Antibody Fv variants against photosystem II extrinsic protein U

The target was the chloroplastic photosystem II extrinsic protein U of Phaeodactylum tricornutum.

Target sequence: AIRDYENVGYLGGSEIVDVNNANVRVYLKMPGLYPTLAGKIASNGPYNAVGDLYNIPGLSGKEKELLKKYESRFTAQKPQADYVIDRFNNGLYR

Starting heavy (HC) and light (LC) chains, each numbered sequentially: VH: QITLKESGPTLVKPTQTLTLTCTFSGFSLRKDFVLVSWIRQPPGKALEWLASIWWPDIQDYNPSLKSRLTVTKDTSKNQVVLTMTNMDPVDTATYYCARLDDNSFDYWGQGTLVTVSS VL: DIQMTQSPSSLSTSVGDRVTITCRASQDVEDLFAWYQQKPGKAPKLLIYDIDSLDSGVASRFSGSGSGTDFTFTISSLQPEDVATYFCQQHEDDTATFGQGTKLEIK

A model of the two together, with the target as the first chain:
Amino acid sequence: AIRDYENVGYLGGSEIVDVNNANVRVYLKMPGLYPTLAGKIASNGPYNAVGDLYNIPGLSGKEKELLKKYESRFTAQKPQADYVIDRFNNGLYR
Amino acid sequence: QITLKESGPTLVKPTQTLTLTCTFSGFSLRKDFVLVSWIRQPPGKALEWLASIWWPDIQDYNPSLKSRLTVTKDTSKNQVVLTMTNMDPVDTATYYCARLDDNSFDYWGQGTLVTVSS
Amino acid sequence: DIQMTQSPSSLSTSVGDRVTITCRASQDVEDLFAWYQQKPGKAPKLLIYDIDSLDSGVASRFSGSGSGTDFTFTISSLQPEDVATYFCQQHEDDTATFGQGTKLEIK
Repeated sequence: AIRDYENVGYLGGSEIVDVNNANVRVYLKMPGLYPTLAGKIASNGPYNAVGDLYNIPGLSGKEKELLKKYESRFTAQKPQADYVIDRFNNGLYR
Repeated sequence: QITLKESGPTLVKPTQTLTLTCTFSGFSLRKDFVLVSWIRQPPGKALEWLASIWWPDIQDYNPSLKSRLTVTKDTSKNQVVLTMTNMDPVDTATYYCARLDDNSFDYWGQGTLVTVSS
Repeated sequence: DIQMTQSPSSLSTSVGDRVTITCRASQDVEDLFAWYQQKPGKAPKLLIYDIDSLDSGVASRFSGSGSGTDFTFTISSLQPEDVATYFCQQHEDDTATFGQGTKLEIK
């Protein structure tokens, strides 16, 4: 496990998802997010706080509702190079 | 306007590999955050989703057919290519490409009937 | 692994009648539910997405409702051009599943 990362479950195994480090396919467990909003989240990071997700350009009204629906299930951890490089691939984890 | 069109052979012999090309226009996989999907329909039967492909080369496959399917894209040509190996007469169907916007298929090609027979 | 059970499999009714078609999903599908119309020899056409949202240009006589596992498609007053097969569709994980279809005819 990576020593400085708080909870590797945030990368796909837990209820909470790290919007700065998680692979786009982790959002499959949050109905409505994959692929469109998940892609926007992953493409527009890193975020200092979960509230910064609303600053993503071009969000539709439905996408804003989805962000609000799942807001308590997001976290924004410090970007880790080993995780960031794997955000856009078919693998769920390193 | 948004269009998709399927092209490829209409007759394939059993065991051969089917290759179909979807040529689309009027949208961008990356800019519009949409996917192109392949869906087939045997004569008189239900639609069956086969595969989807997205701009960062992420592919999703129907688990029951995954070992036989490969989908690739050429974004410079606005094309998505489906390859399906080891064709069998039960694979006779109309094959569609469609745009997946979020969770629904909002634009469809006209479809191409592929017959698998000796 | 989600299965869609659509009923009835066929329906014959009169112009002006109210039409109701149902789909049952084997698991809760949230807002990931859509309805399509397919006329003979043609590709499917999206009518309703997200359970109850009409796609652009779709007539207001079409509507959808439901939640959880039970979903309903309604034509408030059947028109001659509505003769078609209707399919429900849901999306789970990275897969899509379609219902078997309901063939709608006019008496």

All structures and effects on binding were computed by a predictive model, and none was measured.

(1) The first variant carried threonine in place of HC Ile58, glutamate in place of LC Asp50 and glycine in place of LC Asp93. Predicted binding was slightly reduced, and the starting design remained the baseline. HC Ile58 had rested against target Phe88, Asn89 and Asn90, whereas the smaller, polar threonine made only a hydrogen bond to the Phe88 backbone. LC Glu50 hydrogen-bonded to target Ser60 but lost the salt bridge to Lys62. Either loss may have outweighed the new bonds.

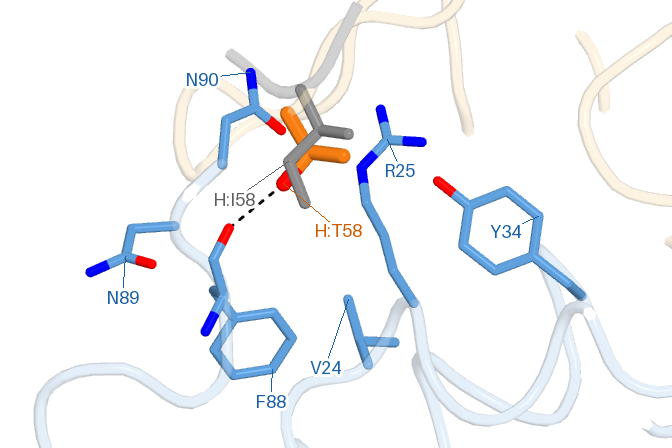
Threonine (orange) in place of HC Ile58 (gray), with target residues including Phe88, Asn89 and Asn90 in blue. Only one of the repeated predictions is pictured each time, with dashes for its possible hydrogen bonds; the discussion ignores those that don't recur across predictions.

(2) Alanine in place of HC Phe33 and histidine in place of HC Asn103 left predicted binding essentially unchanged, and neither was kept. Alanine gave up the ring's packing against target Thr36, Gly39 and Lys40. Histidine lay against target Gly32 and hydrogen-bonded to the Tyr34 backbone, where asparagine had scarcely reached, so the two effects may have cancelled.

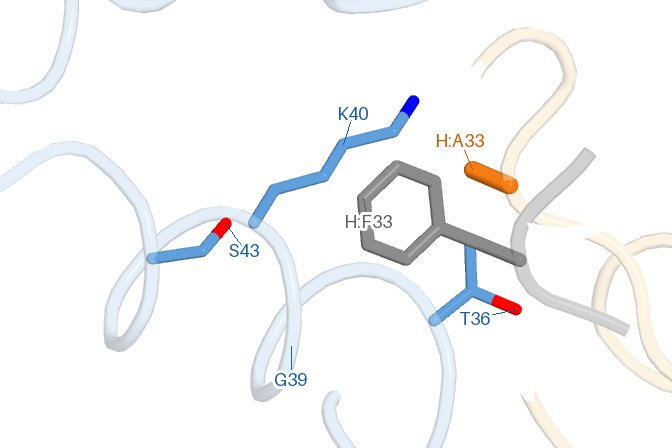
Alanine in place of HC Phe33, with target Thr36, Gly39 and Lys40.

(3) Isoleucine in place of HC Phe33, phenylalanine in place of HC Trp54 and glycine in place of LC Asp93 improved predicted binding, giving a new baseline. HC Ile33 still covered target Thr36, Gly39 and Lys40, while HC Phe54 kept target Pro35 and Gly39 but released Val24 and Tyr34. The binder shifted, bringing HC Asp60 and LC Asp94 against target Tyr34. Smaller side chains may have permitted this fit, although no edit could be credited alone.

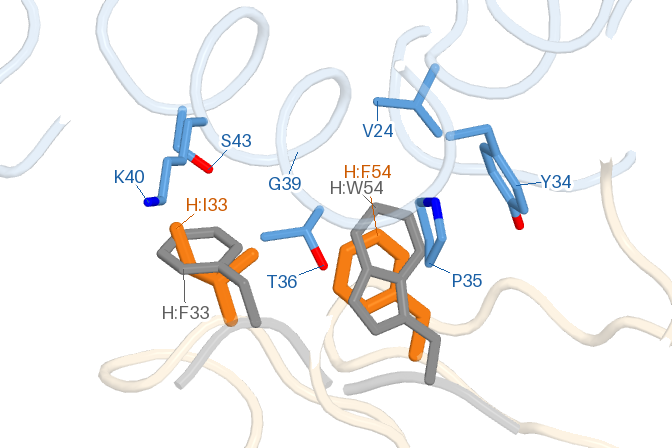
Isoleucine and phenylalanine in place of HC Phe33 and Trp54, with target Tyr34, Pro35 and Gly39.

(4) With tyrosine in place of HC Pro56, lysine in place of HC Gln59 and arginine in place of LC Glu92, the predicted effect was positive, and all three were retained. HC Tyr56 preserved the contact with target Phe88, and neighbouring HC Asp57 gained a backbone-to-backbone hydrogen bond with that residue, perhaps because removing proline freed the loop. HC Lys59 kept the backbone bond to target Asn90. LC Arg92 lay against target Pro31, which glutamate had only grazed.

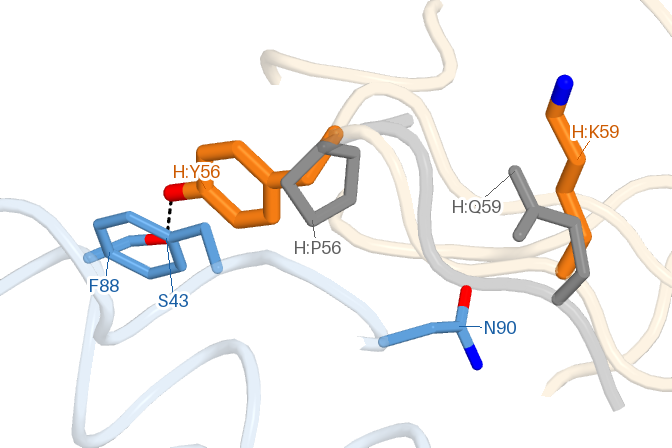
Tyrosine and lysine in place of HC Pro56 and Gln59, with target Phe88 and Asn90.

(5) Isoleucine in place of HC Tyr56 was paired with glutamate in place of LC Asp31. Predicted binding was reduced, and the baseline stood. Isoleucine still touched target Phe88, but HC Asp57 lost its backbone bond there and HC Ile58 its packing. LC Glu31 failed to keep aspartate's salt bridge to target Lys62, despite having the same charge.

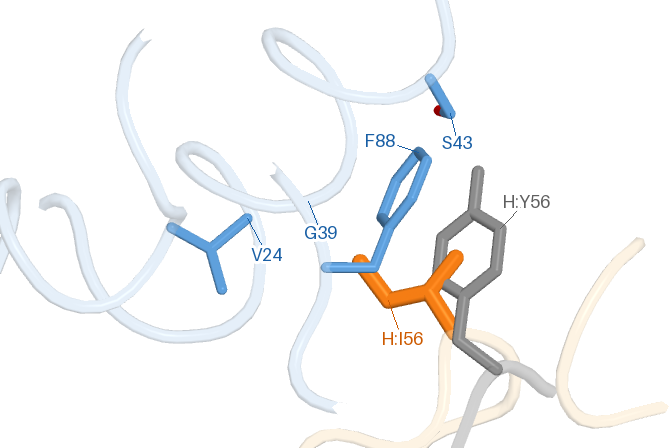
Isoleucine in place of HC Tyr56, with target Ser43 and Phe88.

(6) Phenylalanine in place of HC Leu35, threonine in place of HC Ile58 and glutamate in place of LC Asp31 had a negative predicted effect and were discarded. Phenylalanine reached target Thr36 as well as Pro35. Threonine traded packing against target Val24, Phe88 and Asn89 for one hydrogen bond, suggesting, with variant 1, a preference for a nonpolar side chain. LC Glu31 paired with target Lys62 but approached the like-charged Glu65, and LC Asp50 lost its salt bridge.

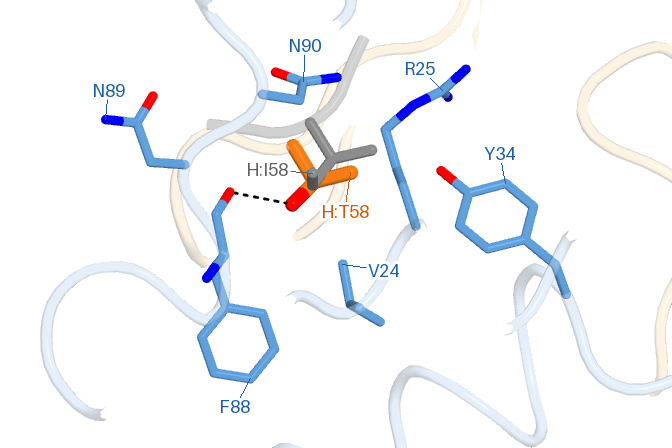
Threonine in place of HC Ile58, with target Val24, Phe88 and Asn89.

(7) This variant had glycine in place of HC Ile33, serine in place of HC Asp102 and glutamine in place of HC Asn103. Predicted binding was about the same, so the baseline was kept. Glycine lost the packing against target Gly39 and Lys40, possibly offset by glutamine's new bonds to the target backbone at Gly32 and Tyr34. Serine preserved the bond to target Thr36, which was made through the binder's main chain.

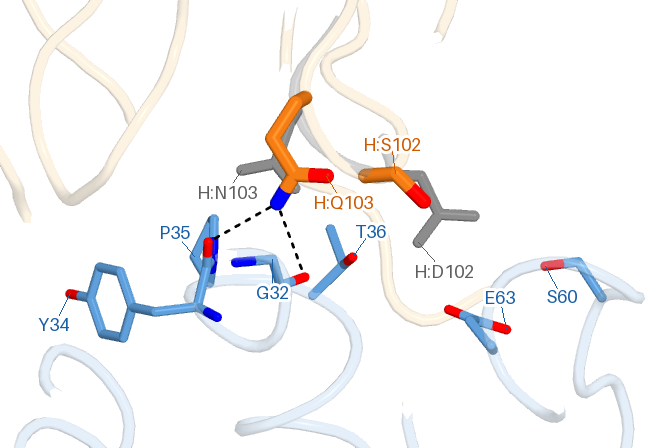
Serine and glutamine in place of HC Asp102 and Asn103, with target Gly32, Tyr34 and Thr36.

(8) Methionine in place of HC Leu35 was combined with leucine in place of HC Trp55. Predicted binding was improved, and this variant became the baseline. The flexible methionine added target Tyr34 to the existing Pro35 contact. HC Leu55 settled against target Phe88, whereas tryptophan had merely brushed Ser43, and HC Phe54 regained target Pro35. Closer nonpolar packing plausibly explained the pair's effect.

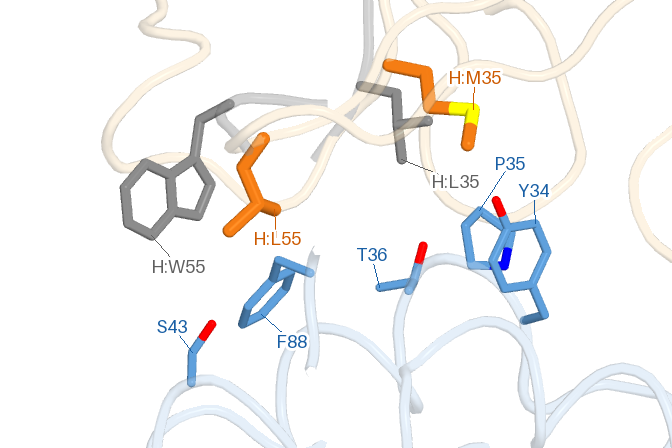
Methionine and leucine in place of HC Leu35 and Trp55, with target Tyr34, Pro35 and Phe88.

(9) Tyrosine in place of HC Asp101 and glutamate in place of LC Asp94 reduced predicted binding and were not retained. Tyrosine gained contact with target Thr36, but HC Asp102 lost its own packing there. Glutamate kept the salt bridge to target Arg25 without aspartate's contacts to Leu28 and Tyr34, and LC Asp31 lost its pairing with target Lys62.

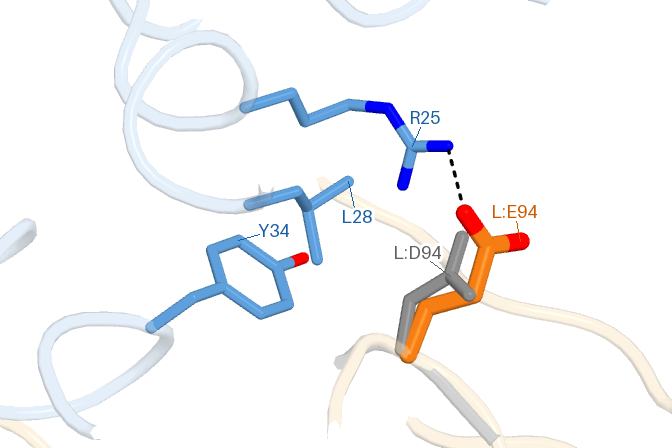
Glutamate in place of LC Asp94, with target Arg25, Leu28 and Tyr34.

(10) For glutamine in place of HC Asn103 with glutamate in place of LC Asp94, the predicted effect was neutral, and the baseline held. Glutamine turned marginal contacts into hydrogen bonds with target Lys62 and the backbone of Gly32 and Tyr34. Glutamate retained target Arg25 and Leu28 but not Tyr34, and the LC Asp31 salt bridge was again lost, perhaps balancing the gain.

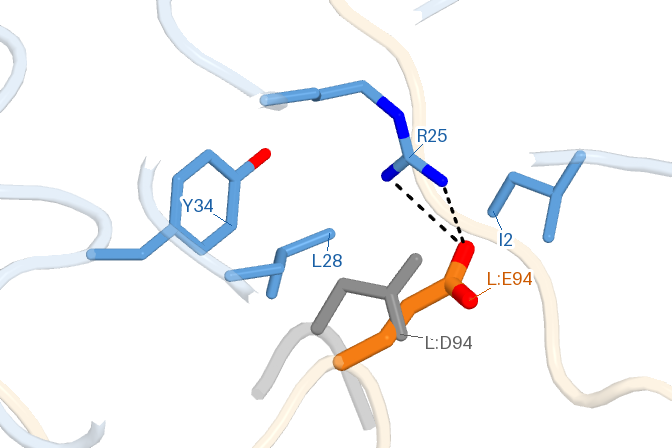
Glutamate in place of LC Asp94, with target Ile2, Arg25, Leu28 and Tyr34.

(11) Phenylalanine in place of HC Tyr56 and glutamine in place of HC Asn103 left predicted binding unchanged and were set aside. Phenylalanine met target Phe88 as tyrosine had, suggesting that the hydroxyl mattered little. Glutamine again bonded to the target backbone, while HC Asp102 lost its packing against target Thr36.

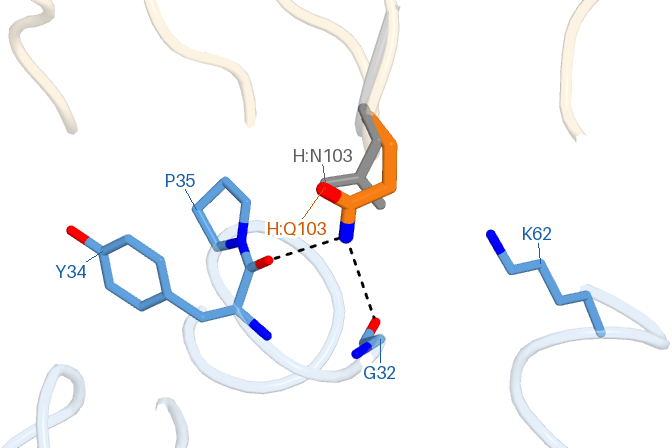
Glutamine in place of HC Asn103, with target Gly32 and Tyr34.

(12) Methionine in place of HC Asp57, glutamine in place of HC Tyr61 and phenylalanine in place of LC Asp94 had no clear predicted effect, and none was adopted. Methionine gained a backbone bond with target Phe88 and contact with Asn89, while glutamine hardly reached the target. Phenylalanine kept target Leu28 but gave up Tyr34 and the Arg25 salt bridge, implying that this bridge was dispensable or compensated.

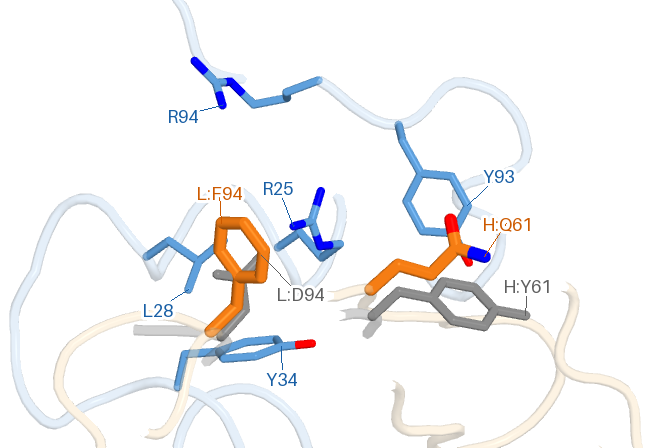
Phenylalanine and glutamine in place of LC Asp94 and HC Tyr61, with target Arg25, Leu28 and Tyr93.

(13) With tryptophan in place of HC Asp60 and glutamate in place of HC Asp102, predicted binding was greatly reduced, and the variant was discarded. HC Asp60 had formed a salt bridge with target Arg25 and a hydrogen bond with Tyr34, while HC Asp102 had engaged target Thr36 and Lys62. The variant could not be placed reliably on the target, so disruption by the bulky, uncharged tryptophan remained an inference.

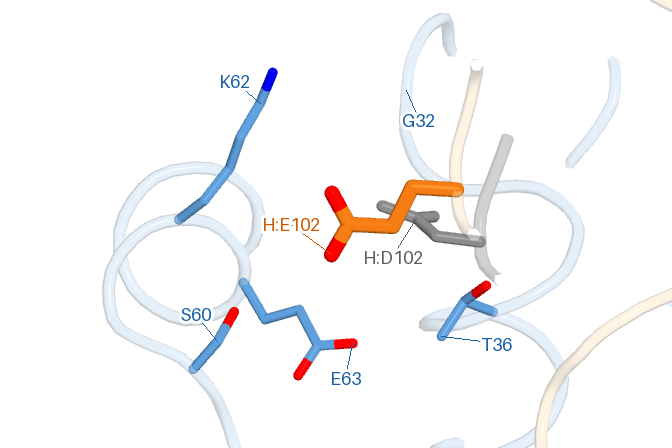
Glutamate in place of HC Asp102, with target Thr36 and Lys62.

(14) Alanine in place of HC Ile33 accompanied glutamate in place of LC Asp94. The predicted effect was negative, and neither was carried forward. Alanine kept target Thr36 and Lys40 but no longer reached Gly39, and glutamate again lost target Tyr34. HC Asp102 also exchanged its salt bridge to target Lys62 for a presumably repulsive approach to Glu63.

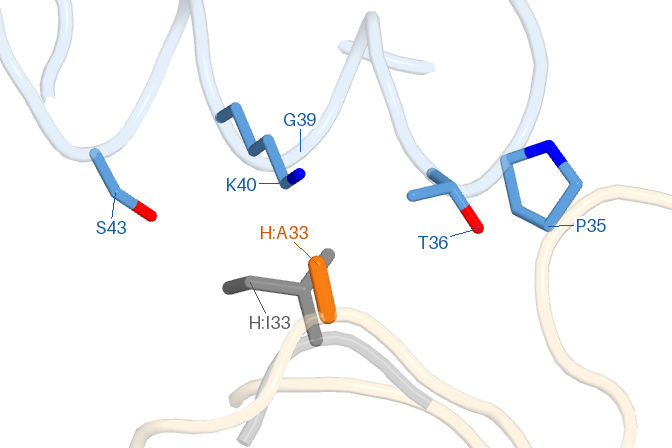
Alanine in place of HC Ile33, with target Thr36, Gly39 and Lys40.

(15) Histidine in place of HC Asn103 and isoleucine in place of LC Val29 slightly improved predicted binding, and both entered the baseline. Unlike asparagine, histidine lay against target Gly32 and hydrogen-bonded to its backbone, although HC Asp102 lost its salt bridge. Neither residue at LC position 29 made steady contact, but an indirect contribution could not be excluded.

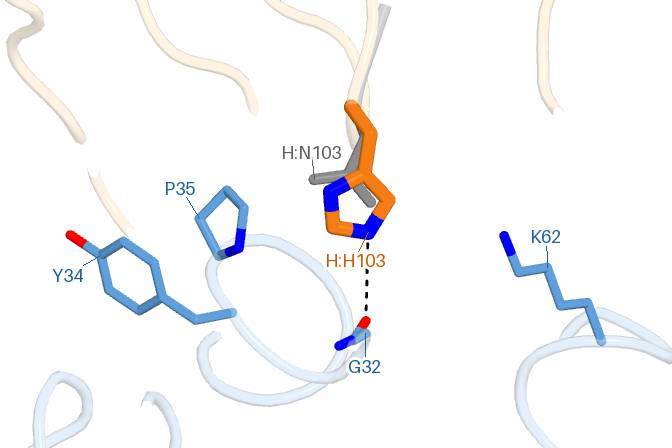
Histidine in place of HC Asn103, with target Gly32 and Tyr34.

(16) Tryptophan in place of HC Tyr56 and proline in place of HC Ile58 reduced predicted binding, leaving the baseline as it was. Tryptophan added target Ser43 to the Phe88 contact, but proline lost target Asn89. HC Leu55 parted from target Phe88, and HC Lys59 lost its backbone bond to target Asn90, possibly because proline constrained the loop.

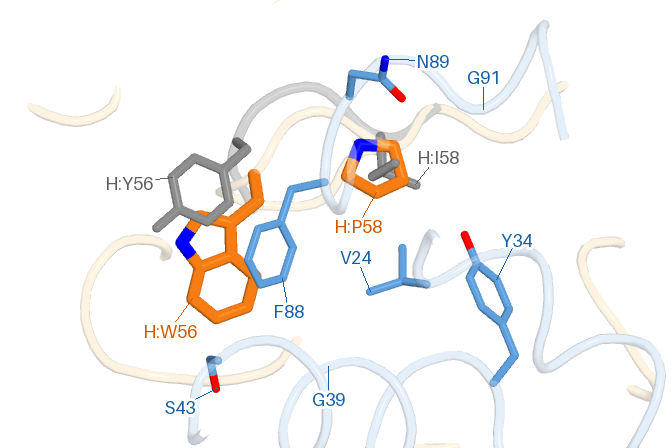
Tryptophan and proline in place of HC Tyr56 and Ile58, with target Ser43, Phe88 and Asn89.

(17) With threonine in place of HC Asp57 and tyrosine in place of both LC Asp50 and LC Asp94, predicted binding was essentially unchanged, and the edits were dropped. Threonine gained a hydrogen bond to target Asn89. The tyrosines forfeited salt bridges to target Lys62 and Arg25 but maintained packing against Lys62, Leu28 and Tyr34, which may have sufficed.

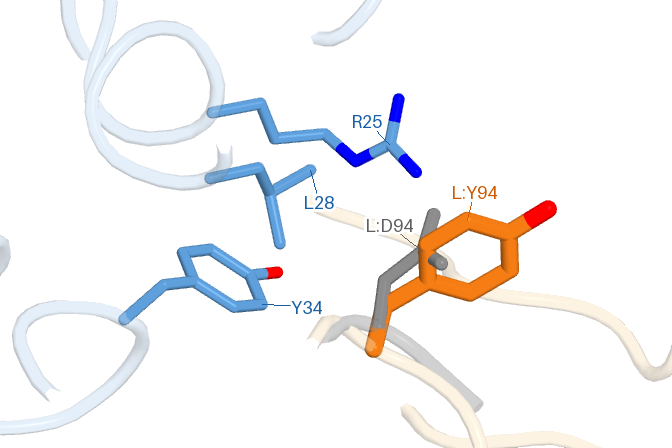
Tyrosine in place of LC Asp94, with target Arg25, Leu28 and Tyr34.

(18) Tryptophan in place of HC Asp60 and threonine in place of HC Asp102 had a strongly negative predicted effect and were rejected. The aspartates had held target Arg25, Tyr34 and Thr36, and no dependable arrangement emerged without them. Tryptophan, shared with variant 13, was the likelier cause because serine had been tolerated at HC position 102, but it was never tested alone.

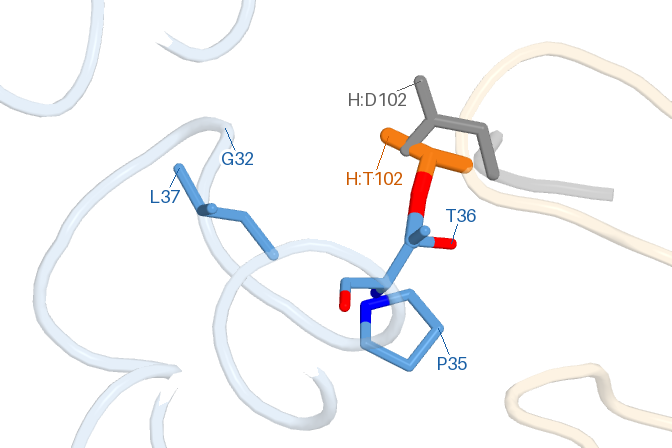
Threonine in place of HC Asp102, with target Pro35 and Thr36.

(19) Alanine in place of LC Ile51 had a slightly positive predicted effect and was retained. Neither side chain touched the target consistently, so the contacts did not explain the gain.

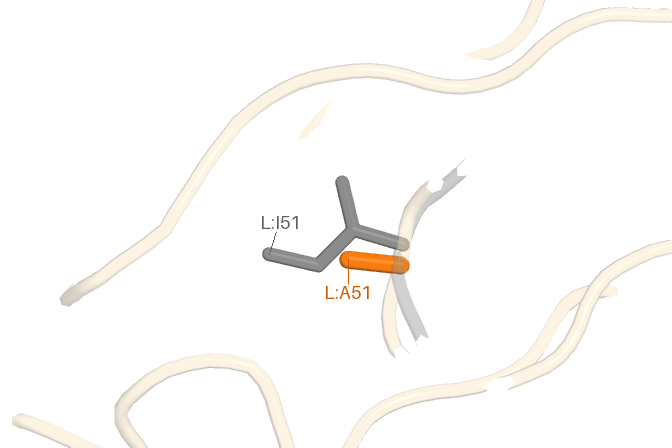
Alanine in place of LC Ile51, with no target residue near enough to be shown.

Variant 19 was the best overall, with predicted binding greatly improved over the start: VH: QITLKESGPTLVKPTQTLTLTCTFSGFSLRKDIVMVSWIRQPPGKALEWLASIFLYDIKDYNPSLKSRLTVTKDTSKNQVVLTMTNMDPVDTATYYCARLDDHSFDYWGQGTLVTVSS VL: DIQMTQSPSSLSTSVGDRVTITCRASQDIEDLFAWYQQKPGKAPKLLIYDADSLDSGVASRFSGSGSGTDFTFTISSLQPEDVATYFCQQHRGDTATFGQGTKLEIK

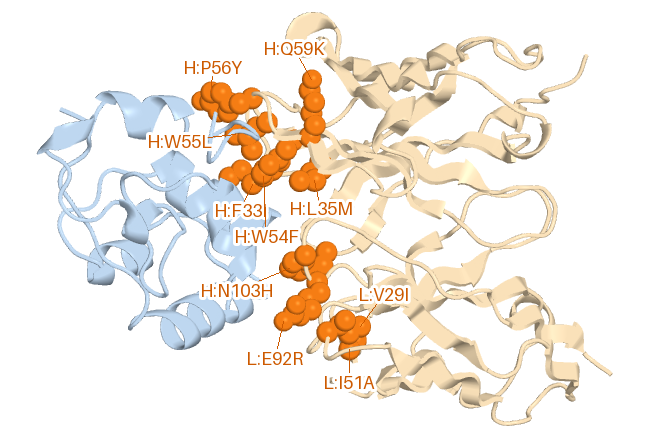
The final complex, with the target pale blue, the binder pale orange and side chains differing from the start as orange spheres.

The predictions favored aspartate at HC 60, facing target Arg25 and Tyr34, and nonpolar packing around target Phe88 from leucine at HC 55, tyrosine or phenylalanine at HC 56 and isoleucine at HC 58. Along target Tyr34 to Lys40, they favored hydrophobic HC Ile33, Met35 and Phe54, and near target Pro31 and Gly32, the long LC Arg92 and hydrogen-bonding HC His103, although all of these arrived alongside other edits. Aspartates at LC 31, 50 and 94 complemented target Lys62 and Arg25, with aromatic replacements tolerated at the latter two positions. The combinations to avoid contained threonine or proline at HC 58, glutamate at those LC sites, which never accompanied a predicted gain, and above all tryptophan at HC 60 with a replacement of HC Asp102.